Antibody Fv mutations against an Amycolatopsis AbiEii/AbiGii family protein

The target was a nucleotidyl transferase AbiEii/AbiGii toxin family protein from Amycolatopsis.

Target sequence: MGPTFDPEELAGRKVVALFDRAEARDFTDVYALTTRYPKDVLLARAADLDPGFTSAVFSEMLNTLKRFTDTELAV

Starting Fv, with heavy (HC) and light (LC) chains each numbered sequentially: VH: EVQLVESGGGLVQPGGSLRLSCAASGFTNDLYFVHWVRQAPGKGLEWVARIFVKFQNTRYADSVKGRFTISADTSKNTAYLQMNSLRAEDTAVYYCARREVDLSRVDVYDIYWGQGTLVTVSS VL: DIQMTQSPSSLSASVGDRVTITCRASQDISLDGENDLAWYQQKPGKAPKLLIYWADRLQSGVPSRFSGSGSGTDFTLTISSLQPEDFATYYCQQSLSRQPTFGQGTKVEIK

The predicted pose of the binder on its target:
Amino acid sequence: MGPTFDPEELAGRKVVALFDRAEARDFTDVYALTTRYPKDVLLARAADLDPGFTSAVFSEMLNTLKRFTDTELAV
Amino acid sequence: EVQLVESGGGLVQPGGSLRLSCAASGFTNDLYFVHWVRQAPGKGLEWVARIFVKFQNTRYADSVKGRFTISADTSKNTAYLQMNSLRAEDTAVYYCARREVDLSRVDVYDIYWGQGTLVTVSS
Amino acid sequence: DIQMTQSPSSLSASVGDRVTITCRASQDISLDGENDLAWYQQKPGKAPKLLIYWADRLQSGVPSRFSGSGSGTDFTLTISSLQPEDFATYYCQQSLSRQPTFGQGTKVEIK
């Protein structure tokens, strides 16, 4: 089988992928991760992969995710 | 209708500087990337730099890192490529490309290209 | 950095031919089963035009004779019945890494 990532390492890769490509699925996937992992865990795992990844950038990402979920749920 | 217009290209000597602009009109989305992609005469496409404008998050190709700076002014709907310490191998047509991120449409990849601006680095 | 290698570098074909172009990535470019690979068409003096994204998704307004396939490291663009307007140069591109890269291009010429 291919390589196996531990769940936290995979979560960090998903967060970094959002900033490298920002496809709509990346936002959906990261939103789902925020329901499974504390914010500080996601930030720490992403920062391990991209040392330039700051808490300020991460917070703005969370605000953007909130816009997406509010739009999806505004029925 | 959307439009991207590059400007700022020209003839410059090695070691010189130029600033390219990519002016956008007709776009309403605040989530977008601007990329610069160049093509040397008779050669293929080479990605140069990009900015995720909302976050001011940048990436550069190794060949230009430290010499080029990508930036954006959202109040003017314009992205820039500041090119310093220019070399002959930087001679190319420079395209800007804008990739819109539309969170309401998950199956779409919206990318728009300008027509390019020529940079010639020669003595 | 992920190197993208296209094959062939050029080909000659007739209108109506089935044309296949391959692209190989130096490492796996998938994330959770999604392949972040695009195919572009470029004619002389023009900006590139997106044909295929996510390896196999056809861009709006692109004729259905174009298709993409593959996963991981090996990808294919197919033109099922070549038309006169399809003589151009084609590029693959990966966007998974922090430094997107293009293949070197494949020129499709009239025989």

All structures and binding outcomes described here were computed, and none was measured.

Trial 1 combined HC F55Q with LC E34T, and the modelled interaction got much weaker. HC Phe55 had rested against target Phe19, Glu60 and Met61, while LC Glu34 had formed salt bridges with target Arg21 and Arg25. The mutant could not be placed reliably, so the cost may have come from losing the ring, the charge or both.

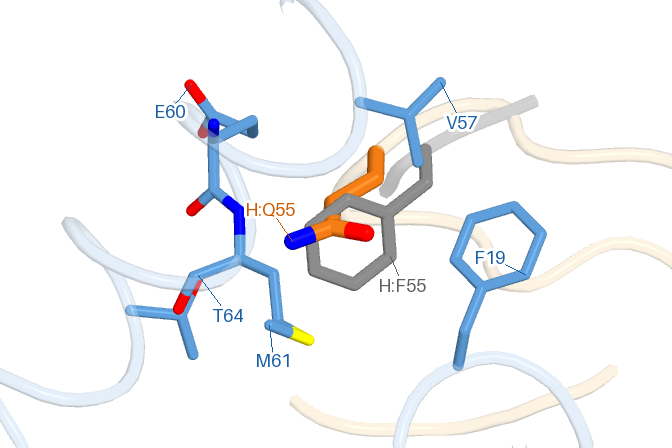
HC F55Q, with the old side chain in gray, the new one in orange and target residues including Phe19, Glu60 and Met61 in blue. The close-ups each come from a single predicted structure, whose polar contacts are dashed; only those that persist from model to model count as bonds in the text.

Trial 2, HC F52I with HC L103Y, was expected to hurt badly. HC Phe52 had contacted target Ala22, and HC Leu103 had sat against target Ala24, Phe27 and Phe68. Tyrosine may have been too bulky or polar for that hydrophobic patch, but no dependable structure emerged to test the idea.

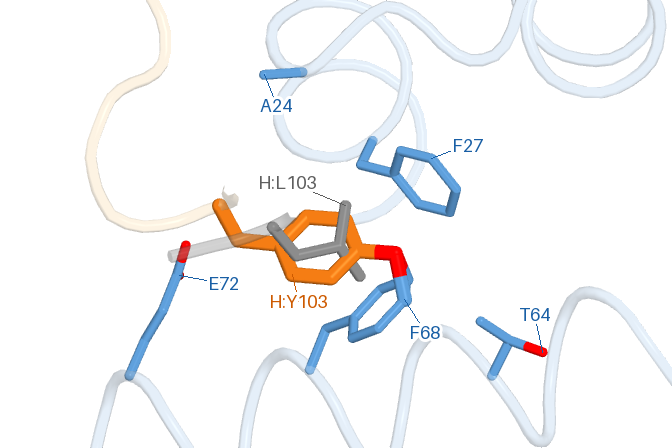
HC L103Y beside target Ala24, Phe27 and Phe68.

Trial 3 made HC D30Y alone, and the predicted effect was negative. The aspartate in CDR-H1 had formed a salt bridge with target Arg67, whereas tyrosine only grazed target Thr64. Losing the charge pair probably outweighed the contacts gained by HC Arg50 and Arg59.

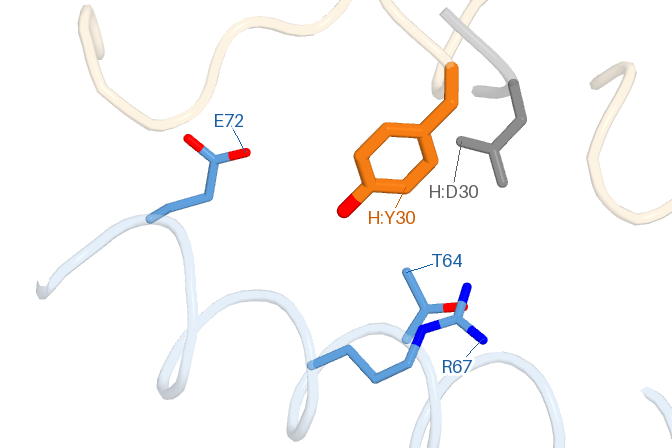
HC D30Y with target Thr64, Arg67 and Glu72.

Trial 4 paired HC D30G with HC F55Y and was expected to give a much weaker binder. Glycine removed the carboxylate facing target Arg67, and tyrosine added a hydroxyl to the ring beside target Glu60 and Met61. With no trustworthy model of the complex, the cause stayed unclear.

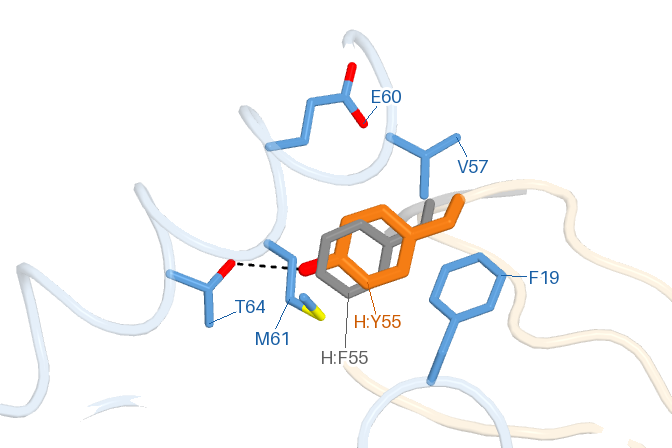
HC F55Y near target Phe19, Glu60 and Met61.

In trial 5, HC F33N made the modelled interaction stronger. The CDR-H1 phenylalanine had lain across target Asp20, Arg21 and Ala22, and asparagine instead hydrogen-bonded to the Arg21 backbone. A small amide seemed to suit this stretch of accessible main chain better than a ring. Nearby, HC Arg50 exchanged its salt bridge with target Asp20 for a backbone hydrogen bond, and HC Asn57 reached the backbone of target Phe19. This mutant replaced the starting Fv as the working design.

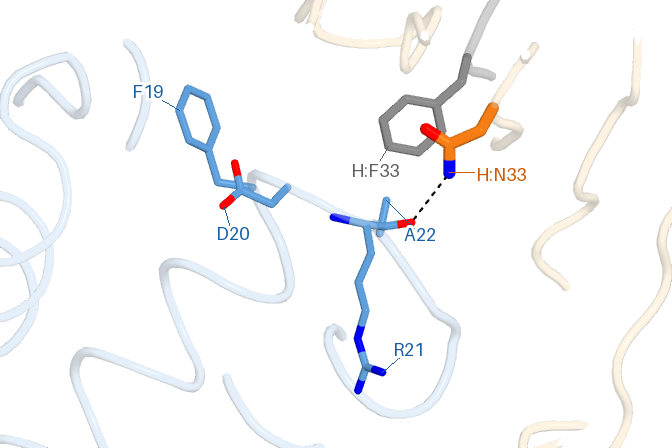
HC F33N against target Asp20, Arg21 and Ala22.

Trial 6 introduced HC D30G, HC Y109F and LC S30L, with a strongly negative predicted effect. HC Phe109 gained packing against target Glu23, and LC Leu30 against target Met1, but HC Gly30 lost the Arg67 salt bridge and made no lasting contact. Trial 3 made that loss a plausible cause, though it was not isolated here.

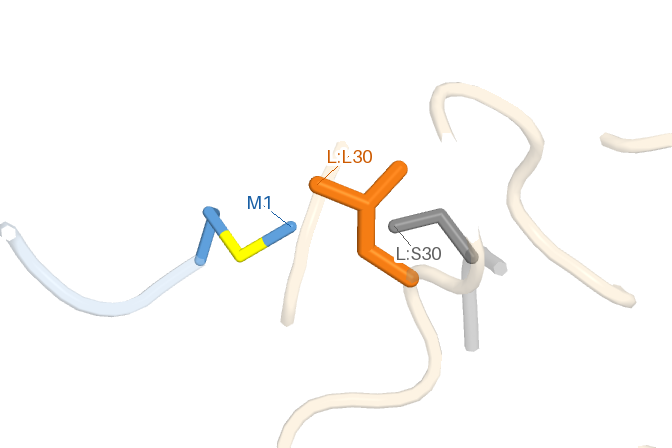
LC S30L next to target Met1.

Trial 7 brought together HC R50K, HC L103R and LC R98L, which were expected to hurt. HC Lys50 kept the hydrogen bond to the target Asp20 backbone. HC Arg103, however, retained only Phe68 of the target's hydrophobic patch, and LC Leu98 gave up the salt bridge to target Asp50. Either loss could have accounted for the result.

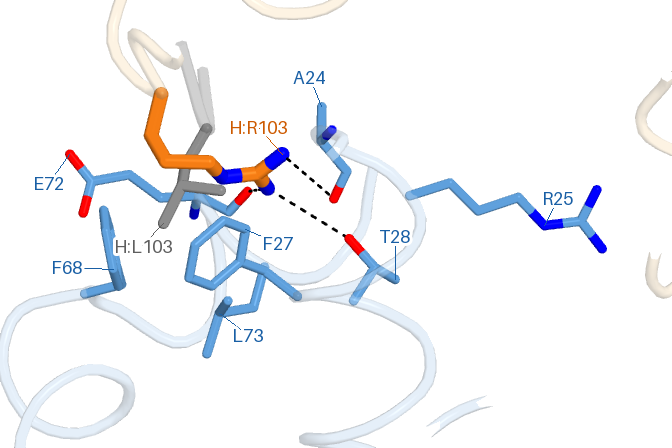
HC L103R among target Ala24, Phe27 and Phe68.

Trial 8 tested HC N57S, HC Y109I and LC E34D, and the modelled interaction stayed about the same. HC Ser57 lost the hydrogen bond to the target Phe19 backbone, and HC position 109 remained marginal. The shorter LC Asp34 held target Arg25 but released Arg21. These losses appeared tolerable, and the working design was unchanged.

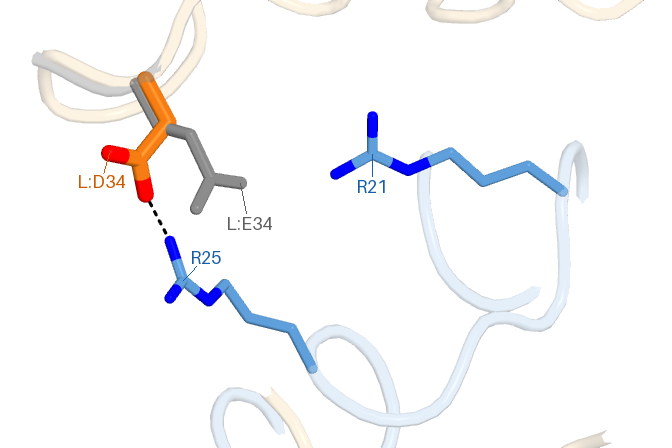
LC E34D facing target Arg21 and Arg25.

For trial 9, HC F55Y, HC N57F and LC E34D, the predicted effect was roughly neutral. HC Tyr55 hydrogen-bonded to target Thr64, HC Phe57 traded its backbone bond for packing against target Val57 and Met61, and LC Asp34 again held only Arg25. The salt bridge from HC Asp30 also disappeared, so gains and losses may have cancelled. Nothing was carried forward.

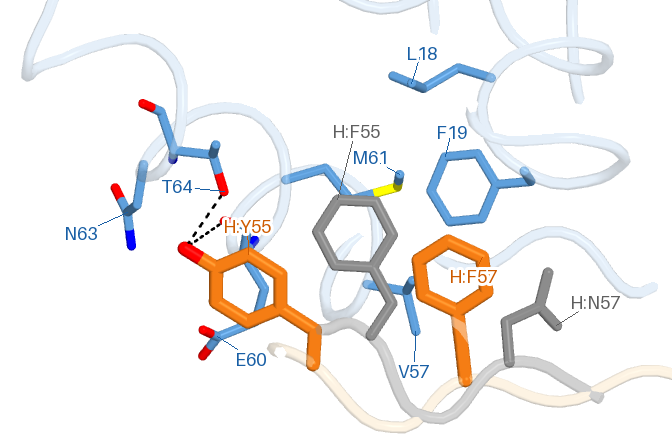
HC F55Y and HC N57F with target Val57, Glu60, Met61 and Thr64.

Trial 10 combined HC F55R with HC R99K and was expected to give a stronger binder. In CDR-H2, Arg55 preserved the packing against target Glu60 and Met61 while adding a salt bridge to Glu60 and hydrogen bonds to target Thr64 and the Asn63 backbone. HC Phe52 also gained contact with Met61 and Thr64. In CDR-H3, Lys99 kept the existing salt bridge to target Glu23. Arginine's long aliphatic stem and charged tip offered a likely explanation, although the mutations were not separated. Both entered the working design.

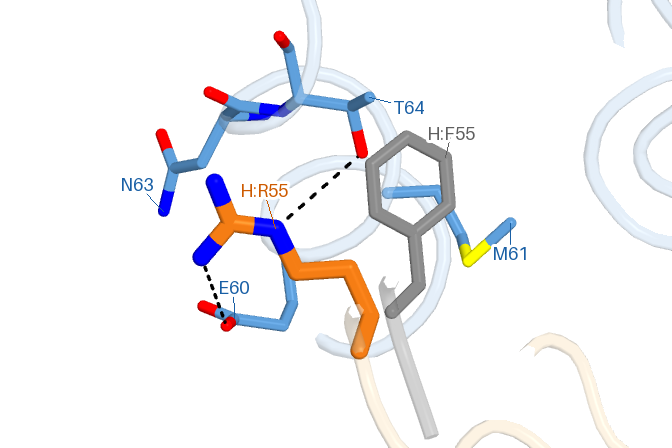
HC F55R near target Glu60, Met61, Asn63 and Thr64, with the old binder laid onto the new pose.

Trial 11, LC S95T, left predicted binding essentially unchanged and was not kept. This CDR-L3 residue hydrogen-bonded to target Arg21 through its own backbone, which worked with either side chain.

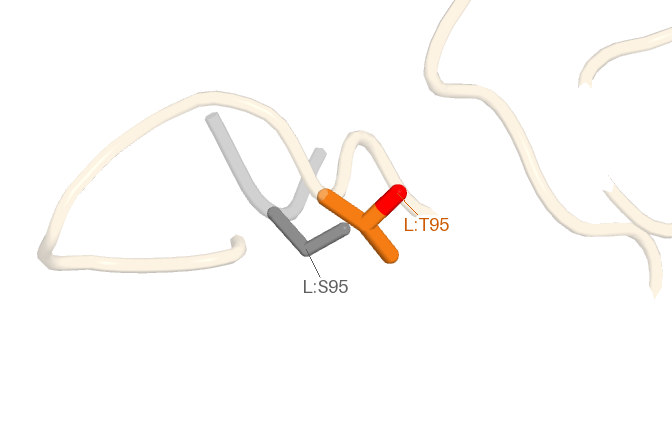
LC S95T, with no target residue near enough to be drawn.

With HC R55F, HC K99E and HC S104G in trial 12, the modelled interaction got far weaker. HC Phe55 lost the salt bridge to target Glu60, while HC Glu99 put a negative charge beside target Glu23, where lysine had been paired. HC position 104 stayed peripheral. Removing one attraction and turning another into repulsion probably did the damage.

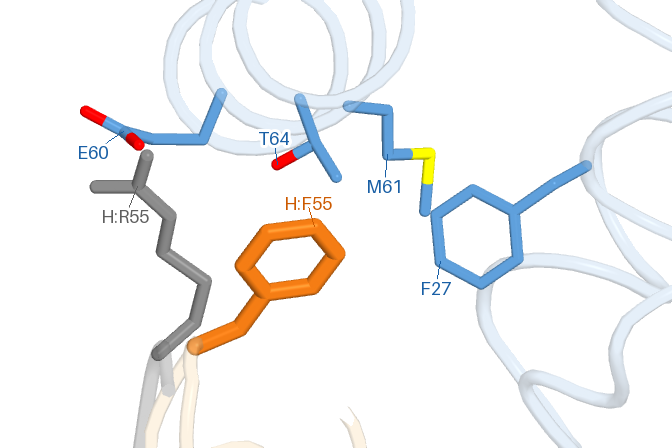
HC R55F near target Phe27, Glu60 and Met61, with the old binder laid onto the new pose.

Trial 13 made HC S104P, which was expected neither to help nor to hurt. Serine had only brushed target Glu72 and Ala74, whereas proline settled against Phe68 and Glu72. Contacts lost by HC Phe52 and Leu103 may have offset this gain. The working design stayed as it was.

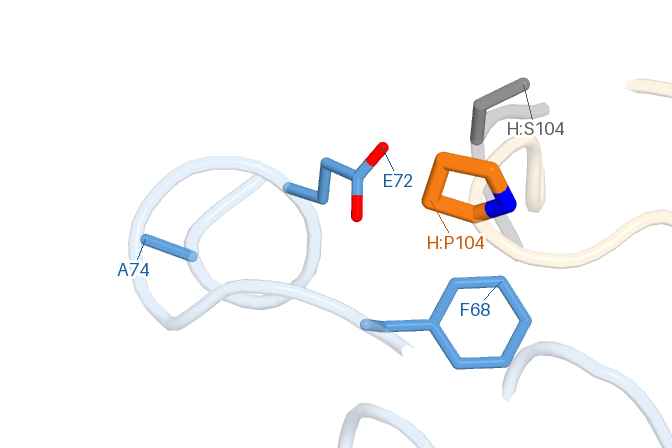
HC S104P beside target Phe68, Glu72 and Ala74.

Trial 14 applied HC D30Y, HC L31T and HC V106W, and the predicted effect was sharply negative. HC Tyr30 lost the salt bridge to target Arg67, and HC Thr31 kept contact with target Phe68 but not Thr64. HC Trp106 met target Ala24, Arg25 and Thr28, as valine had. D30Y had already been unfavorable alone, and the other mutations may have added to the cost.

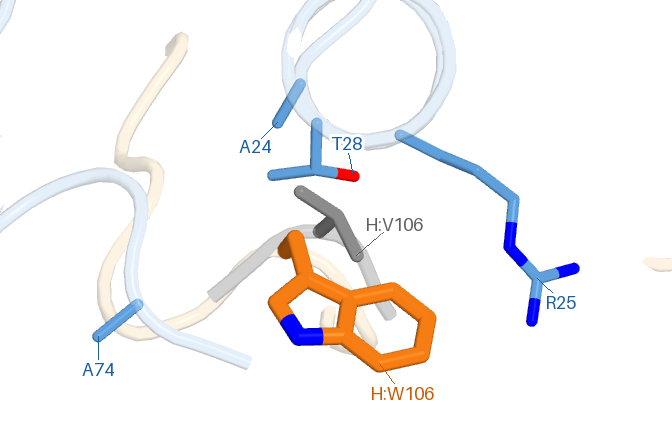
HC V106W against target Ala24, Arg25 and Thr28.

In trial 15, HC R50Y, HC K54D and LC E34Y gave what was expected to be a weaker binder. HC Asp54 replaced a like-charge approach to target Arg67 with a salt bridge, an apparent gain. Against that, HC Tyr50 bonded to the target backbone at Arg21 instead of Asp20, and LC Tyr34 lost the salt bridge to target Arg25. Those changes may have outweighed the new pairing.

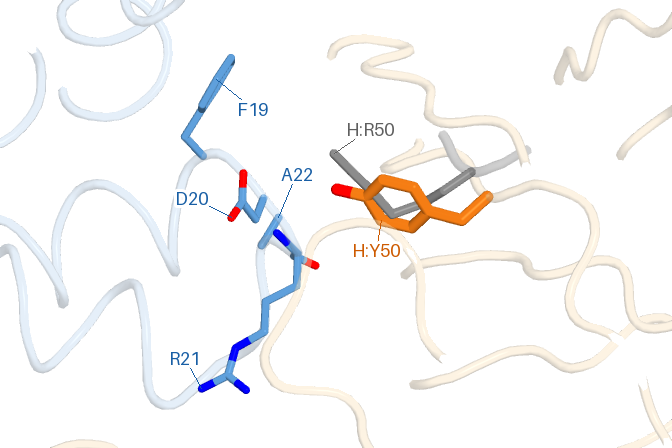
HC R50Y alongside target Phe19, Asp20 and Arg21.

Trial 16 combined HC N57L, HC S104P and LC S95T, and the predicted effect was positive. HC Leu57 covered target Phe19 as well as Met61, HC Pro104 lay against target Phe68 and Glu72, and LC Thr95 kept its backbone bond. Since the latter two mutations had each been neutral alone, leucine's hydrophobic packing probably mattered, perhaps jointly with them. All three joined the working design.

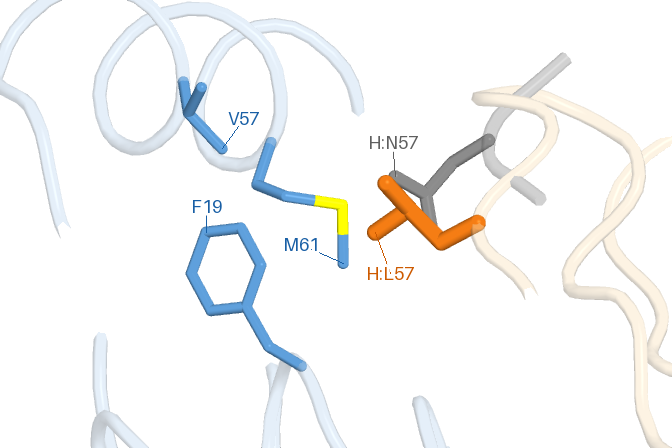
HC N57L with target Phe19, Val57 and Met61.

Trial 17, comprising HC R55F, HC P104S and LC L96F, weakened the modelled interaction. HC Phe55 still packed against the target but could not form the Glu60 salt bridge, and HC Ser104 lost contact with target Phe68. LC position 96 hardly reached the target in either form, making the HC reversions the likelier cause.

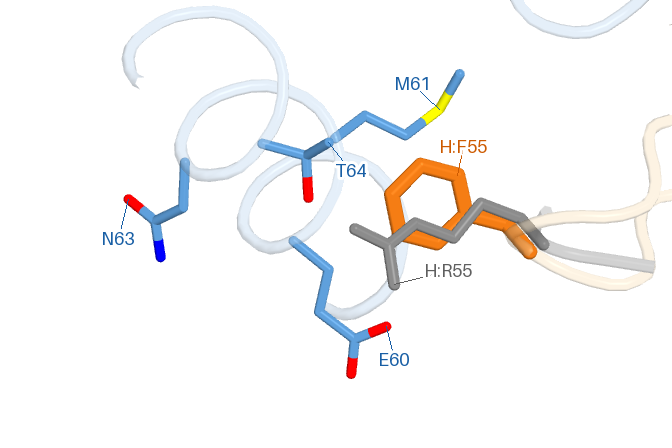
HC R55F beside target Glu60, Met61, Asn63 and Thr64.

Trial 18 made HC R55F, HC P104S and LC T95S, a set expected to hurt. The salt bridge to target Glu60 and the proline packing were lost again, LC Ser95 made only slight contact with target Arg21, and HC Asp30 parted from target Arg67. The share of each mutation could not be determined.

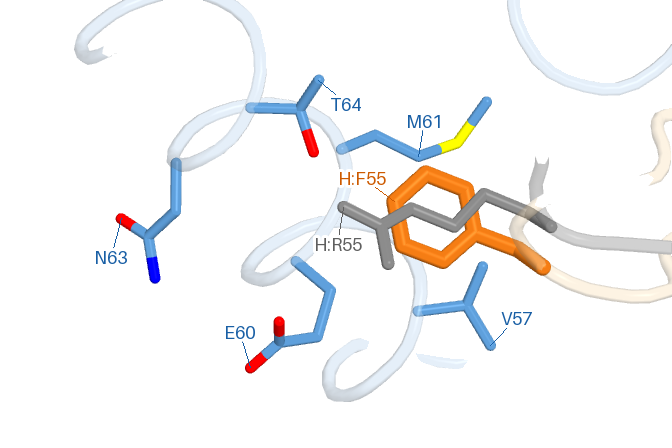
HC R55F among target Val57, Glu60, Met61 and Thr64.

The best design was the one from trial 16, carrying HC F33N, F55R, N57L, R99K and S104P together with LC S95T. It was expected to be a much stronger binder than the starting Fv, and its interface was predicted with confidence.

Final sequence: VH: EVQLVESGGGLVQPGGSLRLSCAASGFTNDLYNVHWVRQAPGKGLEWVARIFVKRQLTRYADSVKGRFTISADTSKNTAYLQMNSLRAEDTAVYYCARKEVDLPRVDVYDIYWGQGTLVTVSS VL: DIQMTQSPSSLSASVGDRVTITCRASQDISLDGENDLAWYQQKPGKAPKLLIYWADRLQSGVPSRFSGSGSGTDFTLTISSLQPEDFATYYCQQTLSRQPTFGQGTKVEIK

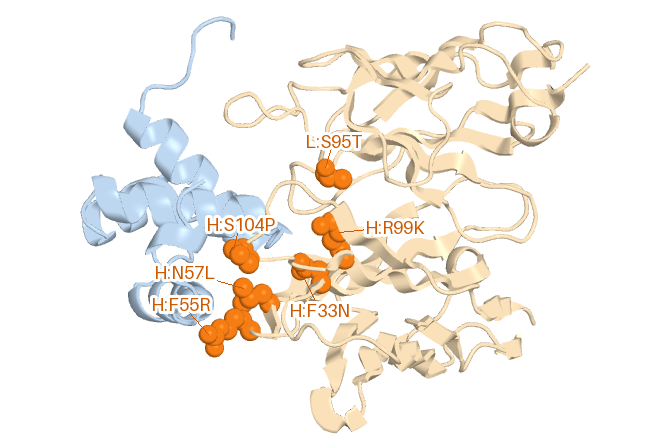
The whole final complex, with the target in pale blue, the binder in pale orange and the side chains changed from the start as orange spheres.

Overall, the predictions favored a binder that matched the target's charges locally. Basic HC Arg55 and Lys99 faced target Glu60 and Glu23, while HC Arg59 and LC Arg98 covered target Asp20 and Asp50 between them. Acidic HC Asp30 faced target Arg67, and LC Asp32, Glu34 and Asp36 met target Lys14, Arg21 and Arg25, with aspartate also tolerated at LC 34.

Along the target backbone from Phe19 to Ala22, the predictions favored hydrogen-bond donors: a small amide at HC 33, supported by HC Arg50. Nonpolar side chains suited the rest, with HC Phe52 and Leu57 around target Phe19, Phe27 and Met61, and HC Leu31, Val101, Leu103, Pro104 and Val106 over the surface around target Ala24 and Phe68.

The predictions disfavored every design that replaced HC Asp30. On the less direct evidence of combined mutations, they also argued against an acid at HC 99, a return to phenylalanine at HC 55, tyrosine or arginine at HC 103, and removal of the charge at LC 34 or LC 98.